Student: Our target is a DUF86 domain-containing protein from Bacillota, possibly just one domain of it. The site is mostly helical, with some loop residues, and the binder is a nanobody, numbered sequentially along its chain.

Target: MVDIEVIRHRLALLSEYIADLEAEKEIGLKDFLADKRLRRYVERTLHLAVESCIDIASHIISDEGLREPRDNKDIFAVLGEAGYLPEELAKKLMKMAQFRNIIVHDYARLDAEIIWGILKRDHGDLKHFMLTIKKLLGIS

Starting binder: DVQLQESGGGLVQAGGSLRLSCAASGSIDSLFAMGWWRQAPGKEREFVARILSTGKTRLADSVKGRFTISIDSAENTLALQMNRLKPEDTAVYYCFALSYDDYWGQGTQVTVSS

The two are predicted to dock like this:
């Protein structure tokens, strides 16, 4: 049985991280490249948002007794198989989990243009995950 | 693109029953979940029930034992059987369906009188 209060708390954190990213998404690439503090902030916030999605997915998998994921990206495939995510969204989130692993391991070598691209175009998949989970678990 | 059409709402005495229906049409092959939320006047929208394409269901605690959610796969029609209705069940009931996009019906009024 999914513990709704644990999930609700984690969704609230994810919502905050998503809002933080959205507040910064209008920055142009030139300004982004020139602002090291902002780049570190966005990178860290993105990392926390992806971690929150992984954590929420892991909690659902455990509480529902779903298939054991092989790695962090497989977590989203497990949710897709169980009908908690559409296949297309699960694939996009698997890519985000793979990208998060690169951020964690190669953080000193990150291409700032890639981080900016994710900020501009791809964090919406994290919001989509949040809204989908809320609807399926009945969380406002 | 998916269109949802609710039906079956109306006025009923407390203790009575209603059956809501939601017909789904359009690009329905990608749907993985359907369900119901409701909104009473002056209140936030509240989860009622949903069914996954795997057949697994979830109902809100406030309706467990009284409501049953089902889907007729041949007709792509979602149903909510509501038994032992209470005045607290009075609300607009919205059908929803999930694929990559979210789809919502226009809502159907359910009024439960004392």
């Amino acid at each position: 049985m999914v513990d709704i209060e644990v999930i609700r708390h984690r969704l609230a954190l994810l919502s905050e991280y998503i809002a933080d990213l959205e507040a910064e998404k209008e920055i142009g690439l030139k300004d982004f490249l020139a602002d090291k503090r902002l780049r570190r902030y966005v990178e860290r916030t993105l990392h926390l948002a992806v971690e929150s999605c992984i954590d929420i997915a892991s909690h659902i998998i455990s509480d529902e007794g779903l298939r054991e994921p092989r790695d962090n990206k497989d977590i989203f495939a497990v949710l897709g198989e169980a009908g908690y995510l559409p296949e297309e969204l699960a694939k996009k989130l698997m890519k985000m989990a793979q990208f998060r692993n690169i951020i964690v391991h190669d953080y000193a070598r990150l291409d700032a243009e890639i981080i900016w691209g994710i900020l501009k175009r791809d964090h919406g998949d994290l919001k989509h995950f949040m809204l989908t989970i809320k609807k399926l678990l009945g969380i406002s | 693109d998916v269109q949802l059409q609710e039906s079956g709402g109306g006025l009923v005495q407390a203790g009575g029953s209603l059956r809501l229906s939601c017909a789904a049409s359009g690009s329905i092959d990608s749907l993985f979940a359907m369900g119901w939320w409701r909104q009473a006047p002056g209140k936030e929208r509240e989860f009622v029930a949903r069914i996954l394409s795997t057949g697994k269901t979830r109902l809100a605690d406030s309706v467990k034992g009284r409501f049953t959610i089902s889907i007729d796969s041949a007709e792509n029609t979602l149903a909510l059987q509501m038994n032992r209705l209470k005045p607290e069940d009075t609300a607009v009931y919205y059908c929803f369906a999930l694929s990559y996009d979210d789809y919502w019906g226009q809502g159907t009024q359910v009024t439960v009188s004392s």

Tutor: All structures and effects here are predicted, and none comes from measurement. The modelled site centres on the target's Gly83 to Pro86 loop and the helix carrying His128, Lys135 and Leu136. Each candidate is compared with the template, meaning the best design so far.

Student: The first candidate changes binder arginine 50 to phenylalanine and arginine 58 to glutamine, in CDR2. These arginines touch target Leu136 and Leu137 respectively and hydrogen-bond to their backbones. How does it fare?

Tutor: It is predicted to fare worse, so the template stays. No reliable binding position emerges, and neither replacement can be blamed alone.

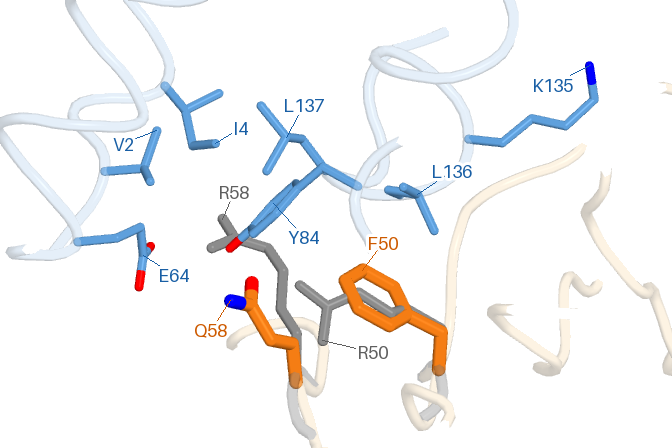
Arginine 50 to phenylalanine and arginine 58 to glutamine, overlaid on the earlier pose near Leu136 and Leu137, with old side chains gray, new ones orange and target residues blue. Each close-up shows one of several predicted models, with close polar atoms joined by dashes; only those that persist from model to model count as bonds in the text.

Student: Is binding gained or reduced with only arginine 50 to valine, at that Leu136 contact?

Tutor: Gained, in the prediction, and this becomes the template. Val50 only grazes Leu136, while binder Thr54 now meets target Ala82. A smaller residue may let CDR2 settle better, outweighing the lost hydrogen bond.

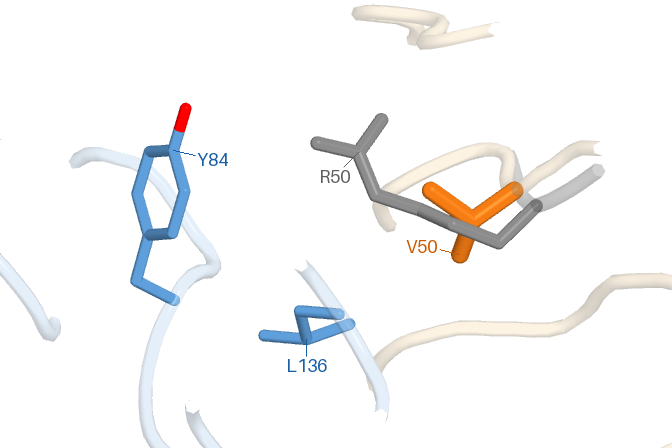
Arginine 50 to valine, beside target Tyr84 and Leu136.

Student: In CDR3, Asp102 lies against target Lys135 and forms a salt bridge with it. What's the likely effect of aspartate 102 to glutamate?

Tutor: Likely no real change, so the template stands. The longer acid keeps the salt bridge, which may explain the tie. Packing against Lys135 passes to binder Trp37, and binder Phe32 leaves target Gly83.

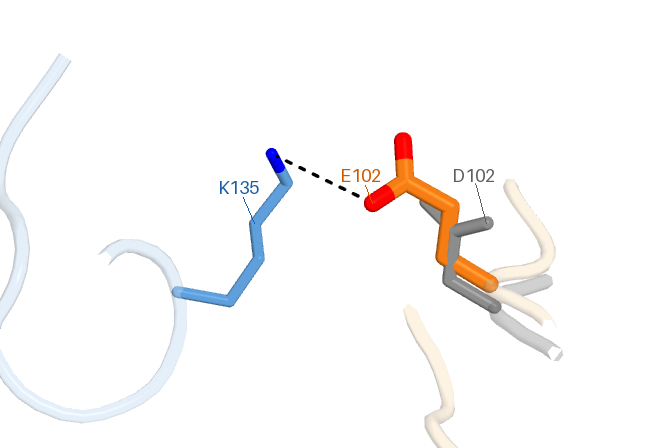
Aspartate 102 to glutamate, beside target Lys135.

Student: Now that replacement comes with lysine 56 to glycine, in CDR2, where the lysine forms a salt bridge with target Glu64. Is binding up, down or flat?

Tutor: Flat, as computed, and neither is kept. Glu102 still pairs with Lys135, while Gly56 has no lasting contact. The Glu64 bridge seems dispensable, perhaps because water competes for those charges.

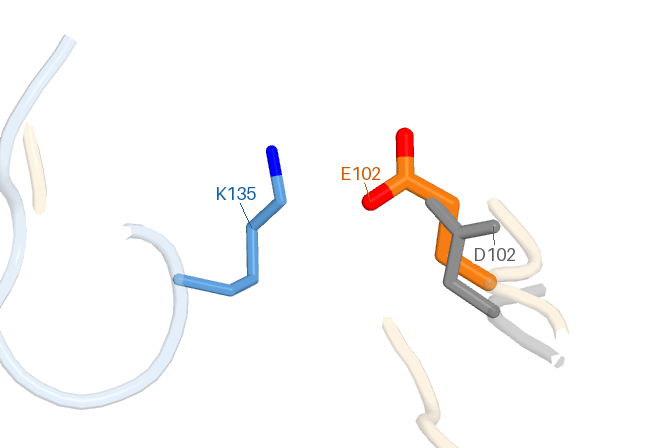
Aspartate 102 to glutamate in this paired candidate, with target Lys135.

Student: Tyr100 in CDR3 touches target Leu89 and His128, and hydrogen-bonds to Asp125 and His128. What is the net effect of tyrosine 100 to arginine?

Tutor: No net effect is predicted, so tyrosine stays. Arg100 forms a salt bridge with target Glu88 and a backbone hydrogen bond to His128, and binder Trp37 meets Lys135. The charge pair may offset the lost ring contacts.

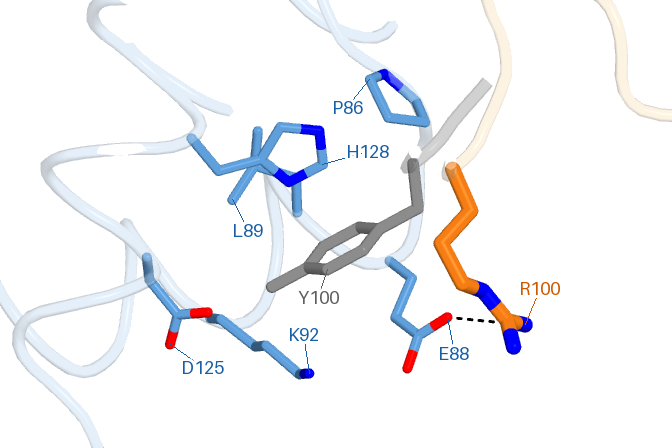
Tyrosine 100 to arginine, among target Glu88, Leu89, Asp125 and His128.

Student: Leu52 in CDR2 rests against target Tyr84. Does leucine 52 to valine disrupt association?

Tutor: Yes, modelled association weakens, and leucine stays. Val52 touches target Gly83 instead, probably being too short to reach the tyrosine.

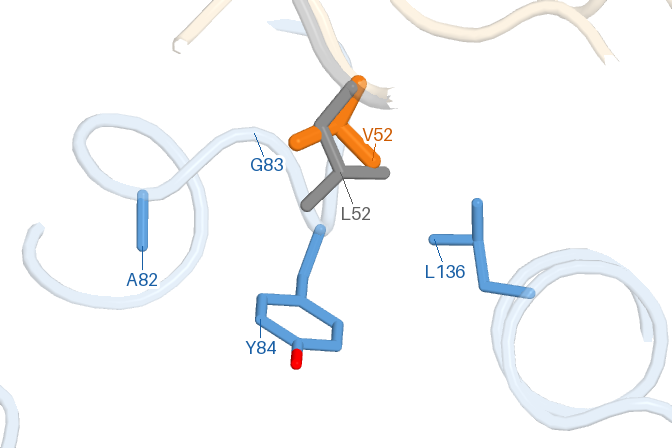
Leucine 52 to valine, near target Gly83 and Tyr84.

Student: Next come serine 53 to lysine in CDR2 and aspartate 102 to phenylalanine. The serine just brushes target Gly83, and the aspartate pairs with Lys135. How does this candidate compare?

Tutor: It fares better in the prediction, and both replacements enter the template. Phe102 lies against target His128, Leu131 and Thr132, binder Trp37 meets Lys135, and Lys53 finds no steady partner. Covering the helix with a ring may be worth more than the salt bridge, though the two replacements' effects aren't separated.

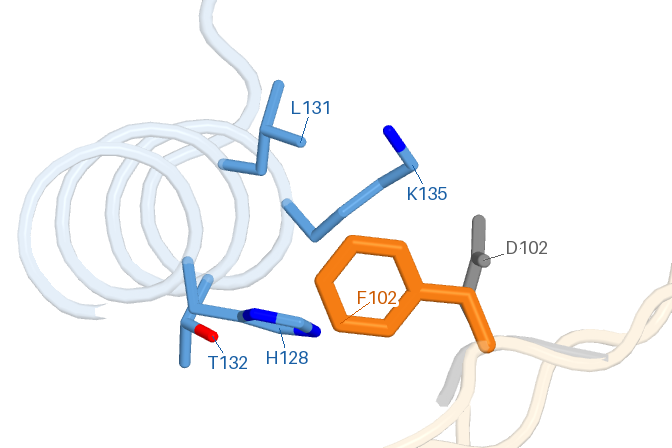
Aspartate 102 to phenylalanine, with target His128, Leu131, Thr132 and Lys135.

Student: In CDR3, Leu98 contacts target Lys135 and Leu136, while Ser99 skims Pro86. Is binding gained or reduced with leucine 98 to isoleucine plus serine 99 to aspartate?

Tutor: Predicted binding is reduced, so neither is kept. Ile98 retains only Lys135, and Asp99 still skims Pro86. Other contacts shift, with binder Leu52 trading target Tyr84 for Leu136 and binder Phe32 losing Thr132. Either the altered branching or an unpaired charge could be responsible.

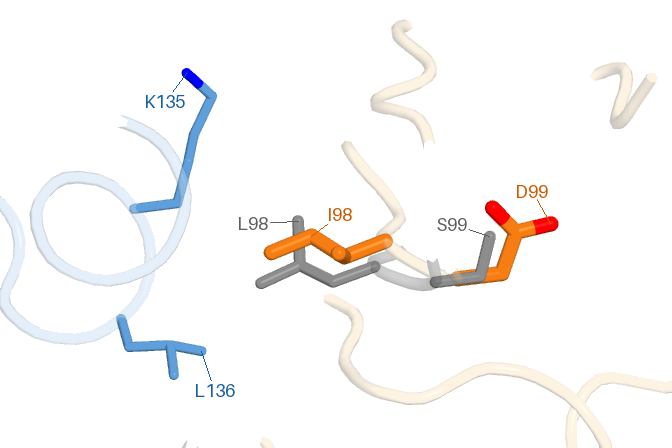
Leucine 98 to isoleucine and serine 99 to aspartate, with target Lys135 and Leu136.

Student: Ala33 in CDR1 and Val50 each lightly touch target Leu136. What should we expect from alanine 33 to leucine with valine 50 to arginine?

Tutor: Likely a large loss in predicted binding, so the template stands. The binder has no dependable placement. Two larger side chains may crowd Leu136, but there are no contacts to confirm that.

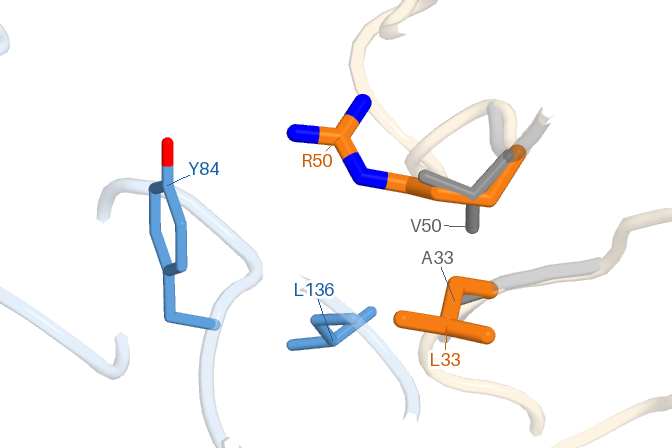
Alanine 33 to leucine and valine 50 to arginine, overlaid on the earlier pose near target Tyr84 and Leu136.

Student: And valine 50 to arginine alone, at that light Leu136 contact: up, down or flat?

Tutor: Down, as modelled, so valine stays. Arg50 regains its packing and backbone hydrogen bond with Leu136. Presumably these don't repay the cost of accommodating a bulky, charged group.

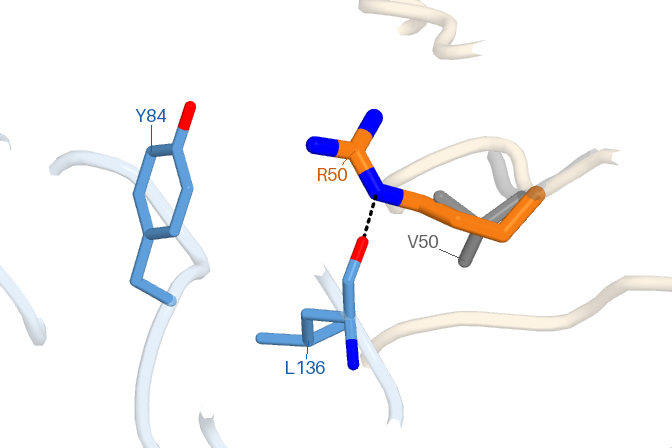
Valine 50 to arginine, beside target Tyr84 and Leu136.

Student: In this template, Tyr100 touches target Glu88, Leu89 and His128, with hydrogen bonds to Asp125 and His128. What is the net effect of tyrosine 100 to serine?

Tutor: A net loss in computed binding, and tyrosine remains. Ser100 keeps only the backbone hydrogen bond to His128. Since arginine is tolerated, this position seems to need a side chain with reach.

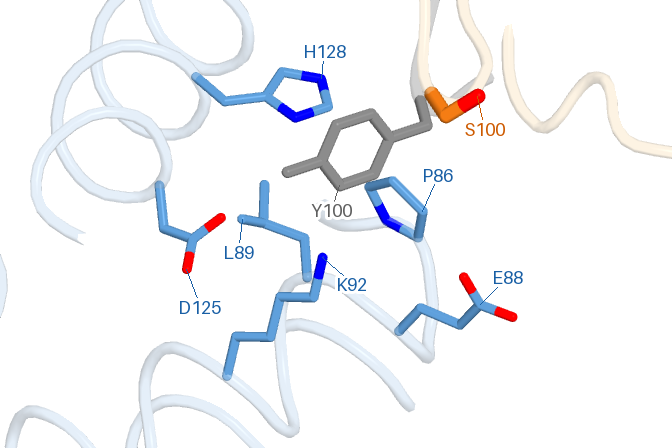
Tyrosine 100 to serine, among target Glu88, Leu89, Asp125 and His128.

Student: Does alanine 33 to leucine by itself, where alanine grazes target Leu136, disrupt association?

Tutor: Yes, predicted association suffers greatly, and alanine stays. Again no trustworthy arrangement emerges. This replacement suffices for a large loss, which suggests there is very little room here.

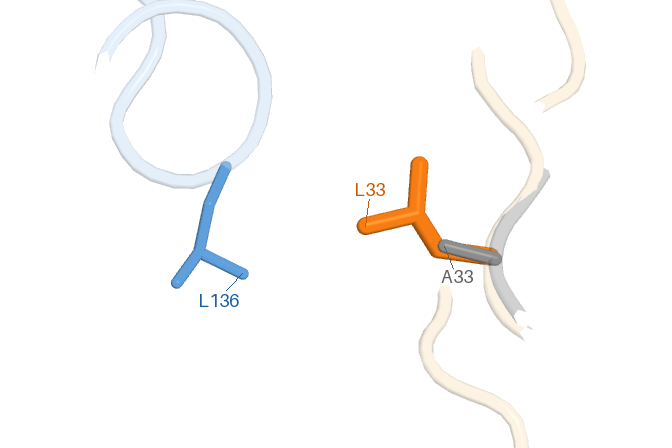
Alanine 33 to leucine, overlaid on the earlier pose beside target Leu136.

Student: How does leucine 98 to isoleucine fare alone, at its contact with target Lys135 and Leu136?

Tutor: It is predicted to fare worse, so leucine remains. Ile98 touches both residues, but binder Leu52 again loses Tyr84. Branching nearer the backbone may shift how the binder sits, though the local contacts don't explain the loss.

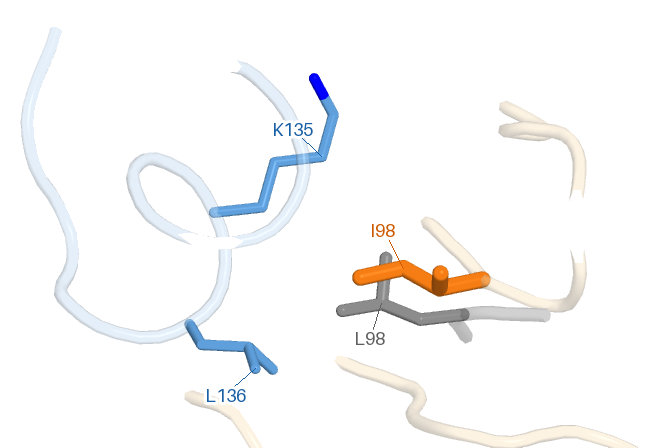
Leucine 98 to isoleucine, beside target Lys135 and Leu136.

Student: Phe32 in CDR1 nestles against target Gly83 through Pro86, plus Thr132 and Leu136. Is binding gained or reduced with phenylalanine 32 to tyrosine?

Tutor: Gained, by prediction, making this the template. Tyr32 touches target Gly83, Pro86 and Glu87, and hydrogen-bonds to the Glu87 backbone. Binder Lys53 now bonds to the Gly80 backbone, and binder Phe96 meets Leu136. Binder Leu98 leaves Lys135 and Leu136 for Pro86, while Phe102 loses Leu131. The added hydroxyl may anchor a somewhat different fit.

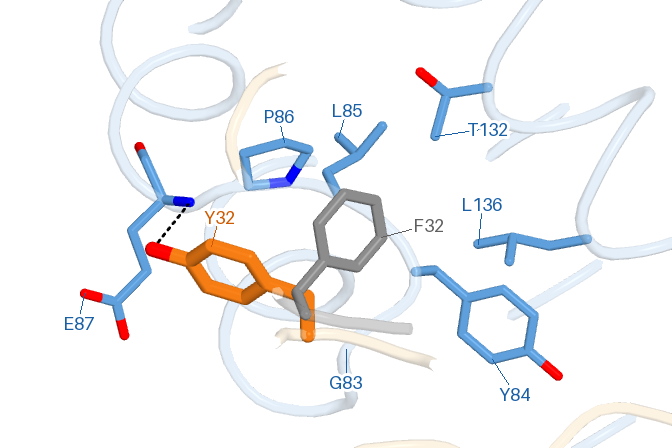
Phenylalanine 32 to tyrosine, with target Gly83 through Glu87, Thr132 and Leu136.

Student: What's the likely effect of valine 50 to arginine with serine 99 to aspartate? The current residues make only glancing contact with target Leu136 and Pro86, respectively.

Tutor: A loss in binding is expected, so neither is kept. Arg50 touches Leu136 and hydrogen-bonds to its backbone and to Tyr84, while Asp99 hardly engages Pro86. Binder Arg58 gains target Ile4, and Leu98 loses Thr132. The loss fits arginine's earlier cost, though aspartate may contribute.

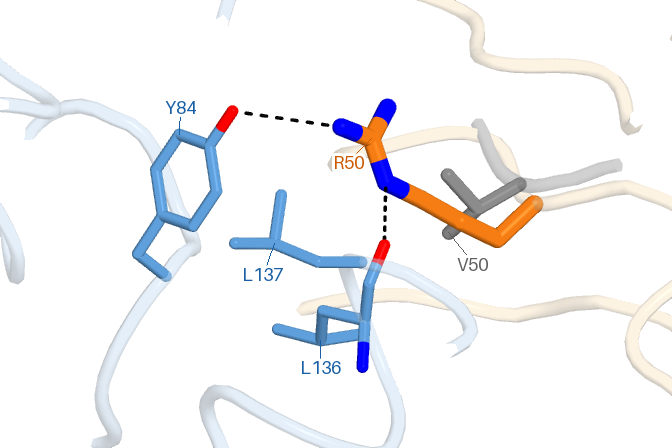
Valine 50 to arginine, near target Tyr84, Leu136 and Leu137.

Student: Which design is best overall?

Tutor: The one combining phenylalanine 32 to tyrosine, arginine 50 to valine, serine 53 to lysine and aspartate 102 to phenylalanine. It is predicted to be far better than the start, with moderate confidence in its interface.

Its sequence is: DVQLQESGGGLVQAGGSLRLSCAASGSIDSLYAMGWWRQAPGKEREFVAVILKTGKTRLADSVKGRFTISIDSAENTLALQMNRLKPEDTAVYYCFALSYDFYWGQGTQVTVSS

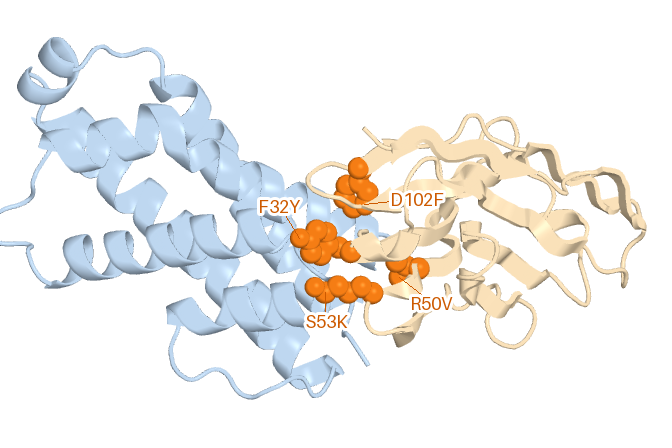
The final complex, with the target pale blue, the binder pale orange and side chains that differ from the start as orange spheres.

Student: So what does this target want from a binder?

Tutor: Around the target's Gly83 to Glu87 stretch, the predictions favor tyrosine at binder position 32, offering a ring and a hydrogen bond, and leucine at 52 to reach Tyr84. In CDR3 they favor leucine at 98 and a long side chain with a polar end at 100, either tyrosine or arginine. Phe102 and Lys53 are favored as a pair: in the final model, the ring covers target Thr132, Lys135 and Leu136, and the lysine forms a salt bridge with Glu87. Framework Trp37, Phe47 and Trp104 also line the interface, though no candidate tests them.

The predictions favor keeping positions 33 and 50 small beside target Leu136. They argue against leucine at 33 above all, and also against arginine at 50, valine at 52, isoleucine at 98 and serine at 100. Overall, fit appears to matter more here than preserving every salt bridge or hydrogen bond.